# Substitutions in a nanobody against a SnoaL-like protein

A tryptophan on a helix, surrounded by other aromatic side chains, marks the binding site on our target, a SnoaL-like domain-containing protein from Actinomycetes. All structures and effects below come from computational prediction, not measurement.

Target: MDEKSVTELVGRYIAIWNESDDRARRALLDDVFTPGATYVDPNTAAEGAPAIDRYIAAAQRNFGGMSFTFGEVLTHHDAVHFAWQVGPAGGAPVVGGFDVAWLDGGRIARLYGFFTGC

Starting nanobody: EVQLLESGGGEVQPGGSLRLSCAASGFTISSYDMHWYRQAPGKQREWVSTISSSGRTRYAESVKGRFTISRDNAKNTLYLQMSSLRAEDTAVYYCARGNPETPFFLVWGQGTLVTVKP

Predicted complex (target, then binder):
Amino acid sequence: MDEKSVTELVGRYIAIWNESDDRARRALLDDVFTPGATYVDPNTAAEGAPAIDRYIAAAQRNFGGMSFTFGEVLTHHDAVHFAWQVGPAGGAPVVGGFDVAWLDGGRIARLYGFFTGC
Amino acid sequence: EVQLLESGGGEVQPGGSLRLSCAASGFTISSYDMHWYRQAPGKQREWVSTISSSGRTRYAESVKGRFTISRDNAKNTLYLQMSSLRAEDTAVYYCARGNPETPFFLVWGQGTLVTVKP
């Protein structure tokens, strides 16, 4: 995939976290992730779309509205690295981190999240 | 056991002031980001203010200049000084602690009701 297409995919991934409607969020997730995709961060290791969706929904409910943004996207072959920040909707970022992902057929097959603090 | 106990809520006239307290136990508040959130009837919980572990303060635009977050490390207590209160400030106010290991999942208090009478 070219760099522009990867950046667009990362944007759609970030949109999942910013989408609070359950049906819309799941549709985005099914578009972005492969069917057997894994999501791993220090808090969870989720396999498959239903588990990933449940984790994101739980984080959204606890946080009380999320505003995710992403920064620099680096890519080579099927590997992707991108920085992100999140904070309360309407507020400043309070959490930062980066993800490393492996792509398959233009979708995320594996994603590893890391927190860097704020 | 980590606990957050809010107090100081009550009824107040428009233009009035209240000071909310959040007594923390089971951890040292100066080691964590500490937040105030609020939830108005029928609305999603929204962020109000943060004091970082380093002491830097941040505010939602809707409360900037009217509310002041602070802490007393000797008493292990977080405060929210509210002034120039308006009807739209009516809400249950929650104290929350950041969670460095699982940052999407805050630790919440039980809440204290603030009612600004019309």

Numbering is sequential along each chain, with no antibody scheme. Substitutions are always in the binder, and each mutant is compared with the parent sequence, the best design so far.

## Phe105Tyr

Phe105, in CDR3, lies against the target's helical residues Tyr55, Ala58, Ala59 and Asn62. Set against the parent sequence, the tyrosine mutant is far inferior in predicted binding. No reliable complex emerges, perhaps because the added hydroxyl suits this snug contact poorly.

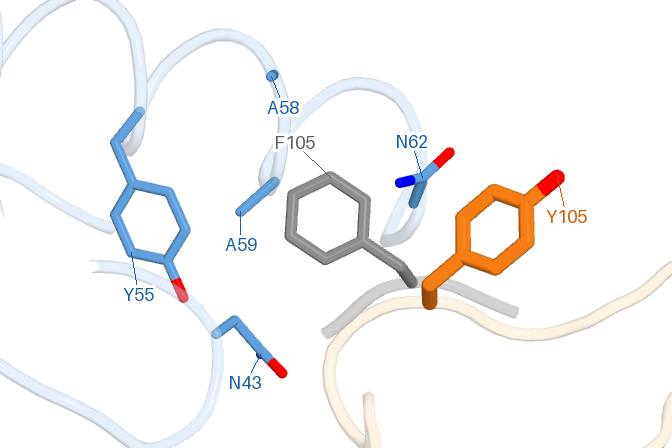
Phe105Tyr beside target Tyr55, Ala58, Ala59 and Asn62, with the old side chain gray, the new one orange and target residues blue. In every panel, a dashed line is a polar contact in that particular model; the text follows the consensus of the predictions, so the two can differ.

## Pro103Leu

Pro103, also in CDR3, rests on target Val95 and Phe115. Leucine is predicted to be a strongly affinity-reducing substitution. The binder's placement becomes uncertain, suggesting that proline's ring helps shape the loop.

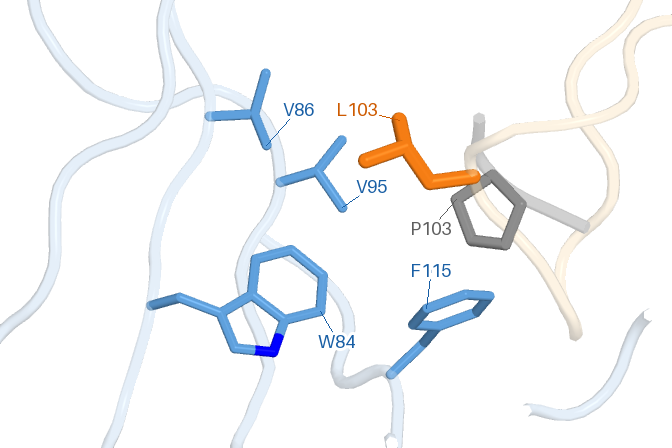
Pro103Leu near target Val95 and Phe115.

## Arg58Ser

In CDR2, Arg58 touches target Ala92 and hydrogen-bonds to the backbone of Pro93. The modelled affinity with serine trails far behind the parent's. No clear binding mode remains, possibly because this design depends on arginine to hold that target loop.

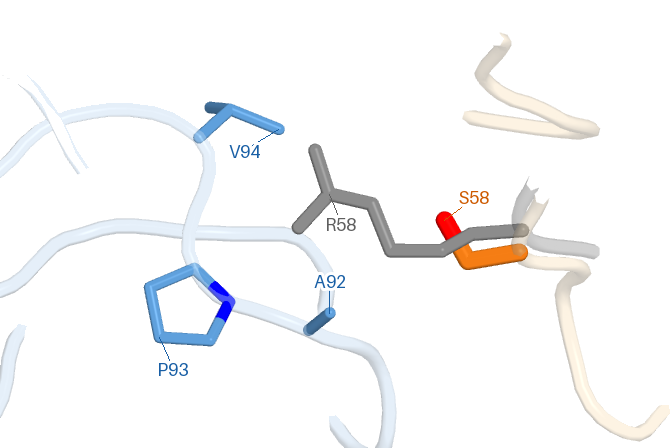
Arg58Ser near target Ala92 and Pro93.

## Phe104Tyr and Leu106Gln

CDR3's Phe104 occupies a target pocket lined by Trp17, Tyr55, Ala59, Met66, Phe68, Trp84, Val86 and Phe115, while Leu106's backbone hydrogen-bonds to target Asn62. Predicted binding of the double mutant is far inferior, with no dependable geometry. Both substitutions bring polar groups to a greasy surface, so either could be responsible.

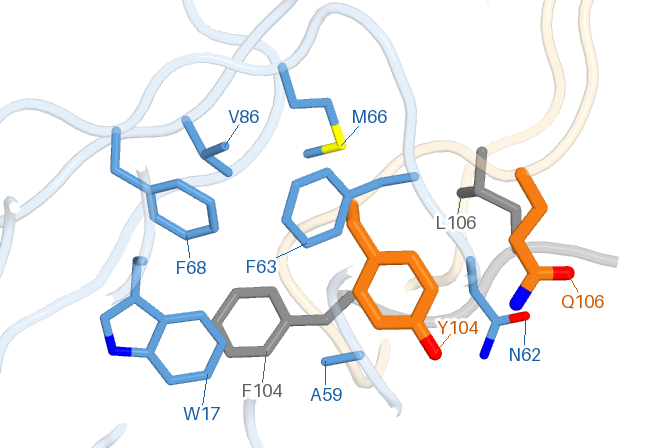
Phe104Tyr and Leu106Gln with target Trp17, Asn62 and Phe68.

## Asp33Ile

Asp33, in CDR1, only grazes target Val94. Isoleucine is predicted to be strongly affinity-enhancing and joins the parent sequence. It contacts target Val94 and Cys118, although binder Phe104 loses target Ala59. A hydrocarbon probably suits this nonpolar patch better than a carboxylate, which is costly to strip of water.

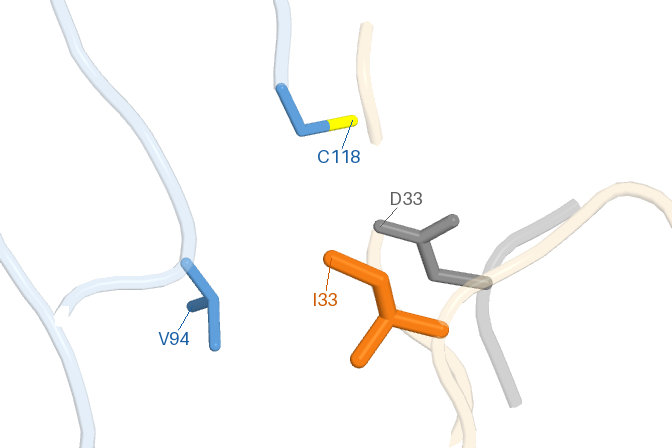
Asp33Ile beside target Val94 and Cys118.

## Asn99Asp

Asn99, in CDR3, has no persistent target partner. The computed affinity with aspartate trails the parent's. Aspartate also finds no partner, but binder Trp108 loses packing and a hydrogen bond with target Asn62, while binder Phe104 regains target Ala59. The charge may act indirectly by shifting the loop.

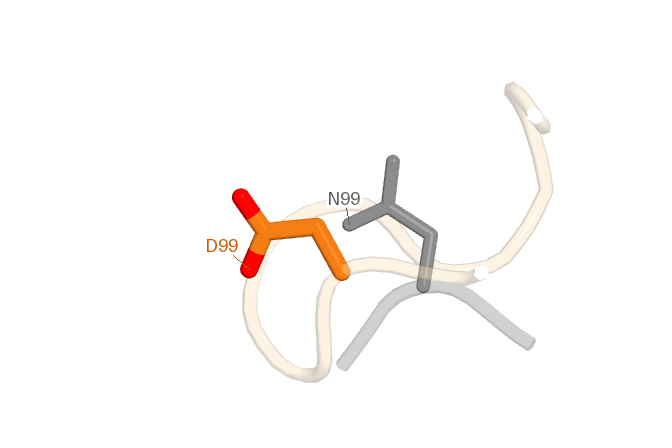
Asn99Asp, with no target residue close enough to draw.

## Phe104Leu and Leu106Phe

Phe104 fills the aromatic pocket, and Leu106 touches target Asn62 and Phe63. Against the parent sequence, this mutant's predicted binding is far inferior. Phe106 keeps both partners, whereas Leu104 retains only target Trp17 and Phe115 and adds Ala59 and Phe63. Either altered pocket packing or extra bulk at 106 could be the cause.

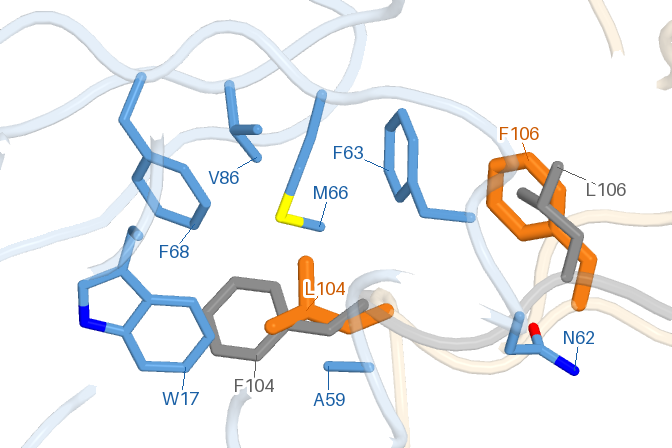
Phe104Leu and Leu106Phe with target Trp17, Ala59, Asn62 and Phe63.

## Ile33Leu

Ile33 spans target Val94 and Cys118. Its isomer leucine is strongly affinity-reducing in the model. Only the Cys118 contact survives, which suggests that side-chain shape matters here as well as hydrophobicity.

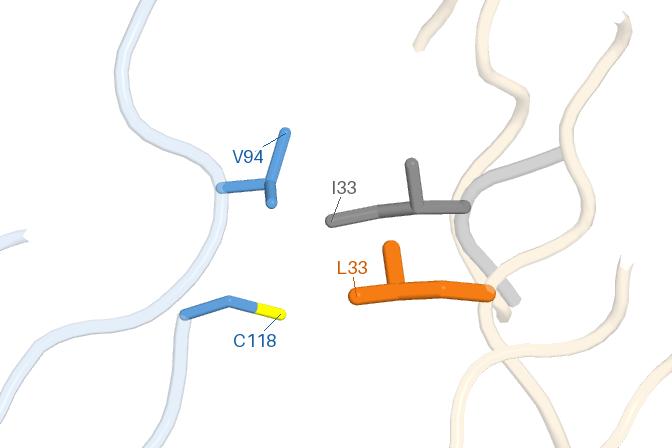
Ile33Leu beside target Val94 and Cys118.

## Phe104Ile

Phe104 reaches target Trp17, Phe68, Phe115 and their pocket neighbours. The expected affinity with isoleucine falls far below the parent's. The complex is poorly defined; branching next to the backbone may be awkward at this point in the loop.

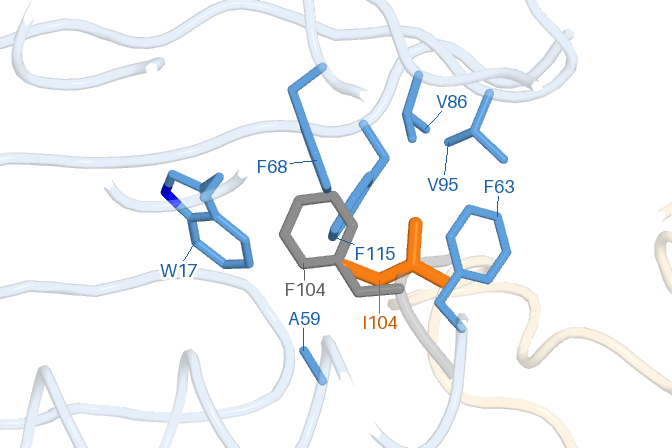
Phe104Ile among target Trp17, Phe68 and Phe115.

## Phe105Met

Phe105 covers the target's helical face from Tyr55 to Asn62. The methionine mutant's predicted binding is far inferior to the parent's. It finds no convincing orientation, perhaps because a flexible chain cannot replace a flat ring.

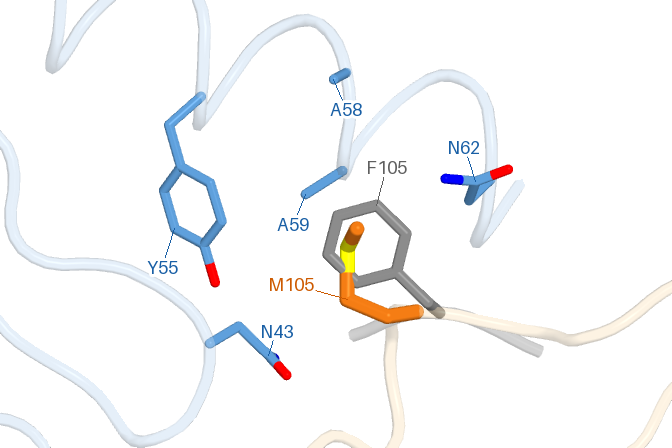
Phe105Met against target Tyr55, Ala58, Ala59 and Asn62.

## His35Asp and Pro103Glu

His35, in CDR1, brushes target Pro88 and Val94, and Pro103 meets target Val95 and Phe115. The pair is predicted to reduce affinity greatly. No trustworthy arrangement results. Placing acids against nonpolar surfaces is a plausible cost, though the two effects cannot be separated.

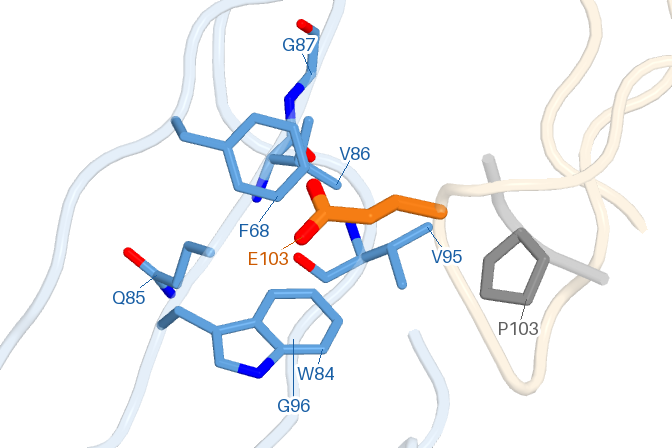
Pro103Glu laid onto the earlier design's pose, near target Trp84, Val86 and Val95.

## Ser52Tyr

Ser52, in CDR2, makes no lasting target contact. The predicted affinity with tyrosine exceeds the parent's, and the substitution is carried forward. Tyr52 leans on target Val94 and hydrogen-bonds to the backbone of Pro93, apparently bridging a gap too wide for serine.

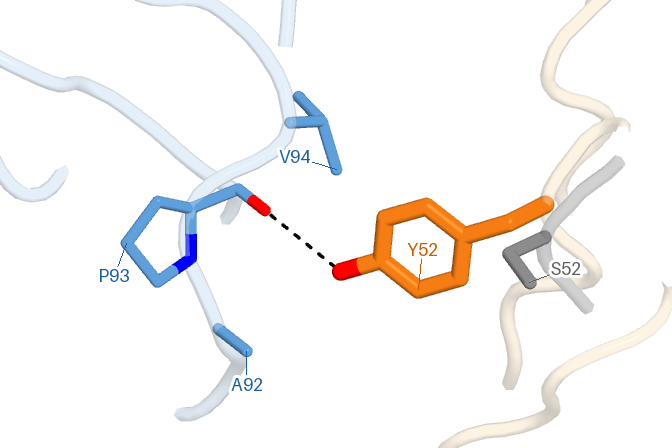
Ser52Tyr beside target Pro93 and Val94.

## Arg58Tyr

Arg58 now touches only target Ala92. Set against the parent sequence, the tyrosine mutant is about equal in predicted binding, so arginine stays. Tyrosine makes the same contact, suggesting that the charge matters little here.

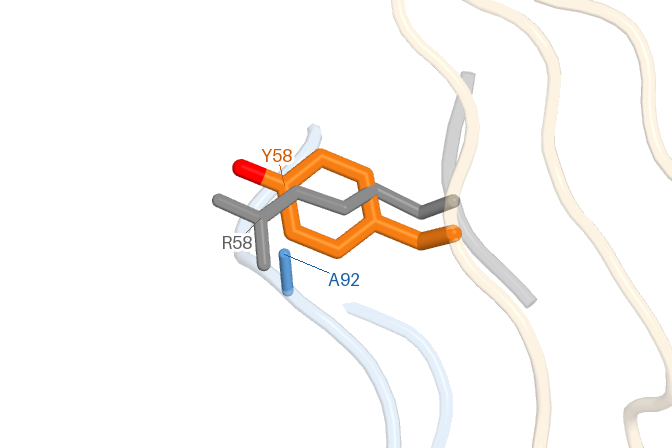
Arg58Tyr beside target Ala92.

## Arg58Ser and Phe104Leu

Arg58 rests on target Ala92, and Phe104 sits in the aromatic pocket. Together, the substitutions are predicted to enhance affinity, and both enter the parent sequence. Ser58 has no regular partner, Leu104 contacts target Trp17, Met66 and Phe115, and binder Pro103 gains target Cys118.

These contacts do not readily explain the gain, and neither substitution can take sole credit. Both appeared in poorer mutants earlier, so context seems to matter: Tyr52 may now replace arginine's hold on target Pro93, and Leu104 is paired with leucine at 106 this time.

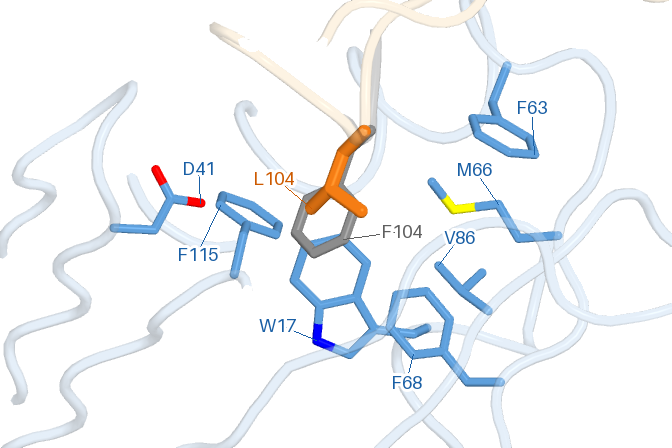
Phe104Leu among target Trp17, Met66 and Phe115.

## Leu106Ile

Leu106 lies against target Phe63 and bonds through its backbone to target Asn62. The computed affinity with isoleucine trails the parent's by a wide margin. The binder has no well-defined position, possibly because branching near the backbone disturbs the loop.

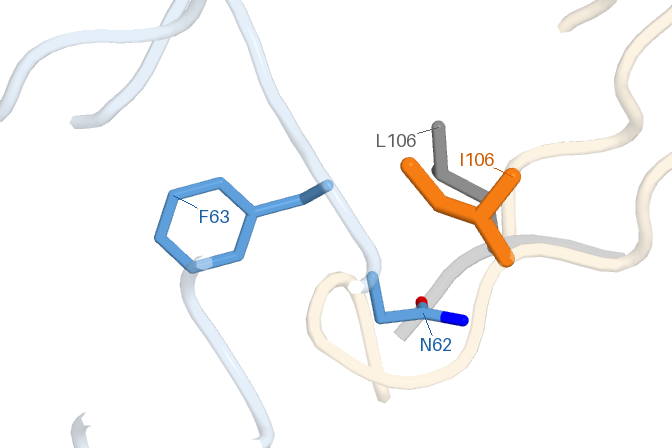
Leu106Ile beside target Asn62 and Phe63.

## Tyr52Asn and Leu106Gln

Tyr52 engages target Pro93 and Val94, and Leu106 engages target Asn62 and Phe63. The mutant's predicted binding is far inferior. Gln106 keeps its partners, but Asn52 loses both. Binder Ile33 and Pro103 also release target Cys118, and binder Leu104 releases target Met66. The shorter reach at 52 probably contributes, but it is not tested alone.

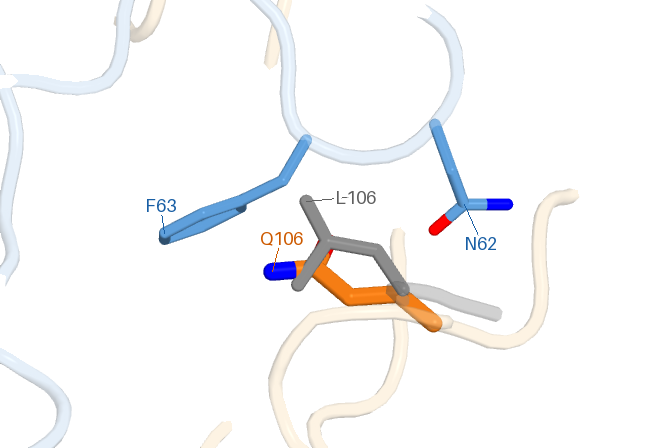
Leu106Gln beside target Asn62 and Phe63.

## Thr102Val and Phe105Thr

In CDR3, Thr102 contacts target Asn43, and Phe105 covers the helical face. This combination is strongly affinity-reducing in the model. Val102 only skims Asn43, and Thr105 scarcely reaches target Asn62 and Phe63.

Elsewhere, binder Tyr52 and Pro103 gain hydrogen bonds to target Ala92 and Asn43 respectively, while binder Ile33 loses target Cys118 and binder Trp47 loses target Gly90 and Gly91. Removing the ring may let the binder shift, though Val102 could share the blame.

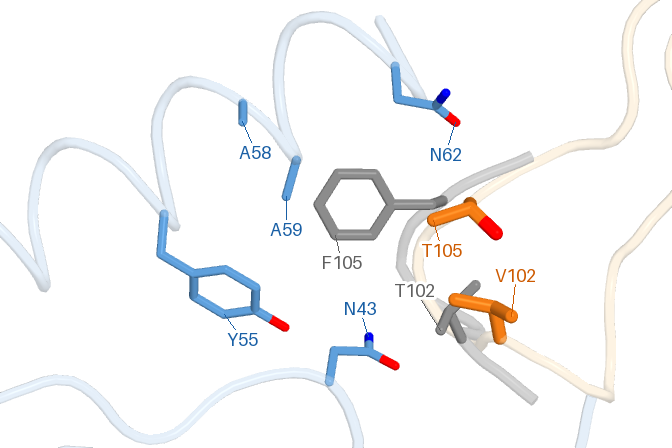
Thr102Val and Phe105Thr with target Asn43, Tyr55 and Asn62.

## What this target wants from a binder

The best design carries Asp33Ile, Ser52Tyr, Arg58Ser and Phe104Leu, and its predicted binding is far better than that of the start.

Final sequence: EVQLLESGGGEVQPGGSLRLSCAASGFTISSYIMHWYRQAPGKQREWVSTIYSSGRTSYAESVKGRFTISRDNAKNTLYLQMSSLRAEDTAVYYCARGNPETPLFLVWGQGTLVTVKP

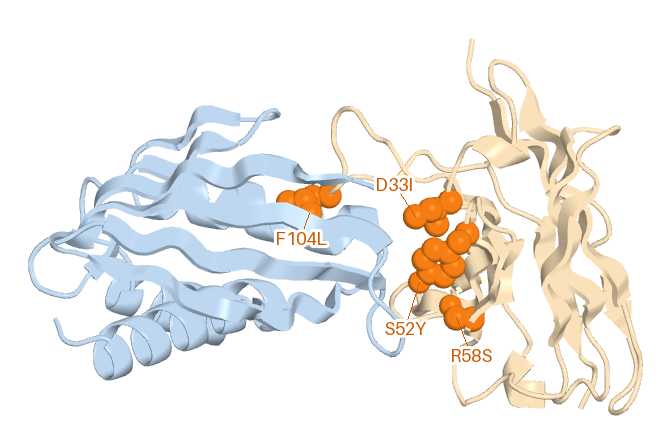
The final complex, with the target pale blue, the binder pale orange and side chains that differ from the start as orange spheres.

The predictions favor a hydrophobic CDR3, with proline at 103 against target Val95 and Phe115, phenylalanine at 105 on the helical face, and leucine at 106 beside target Phe63. Position 104 meets target Trp17 with phenylalanine or, in the final context, leucine. The binder's framework adds support, with Tyr37 at target Phe63, Trp47 at target Pro88 and Trp108 at target Asn62.

Around target Val94, the predictions favor isoleucine at binder position 33 and tyrosine at 52. With that tyrosine present, position 58 appears tolerant. They disfavor polar or acidic replacements in CDR3, isoleucine at 104 or 106, and leucine at 33. Even isomers are not interchangeable at this site, so each side chain must be judged by its shape and its neighbours.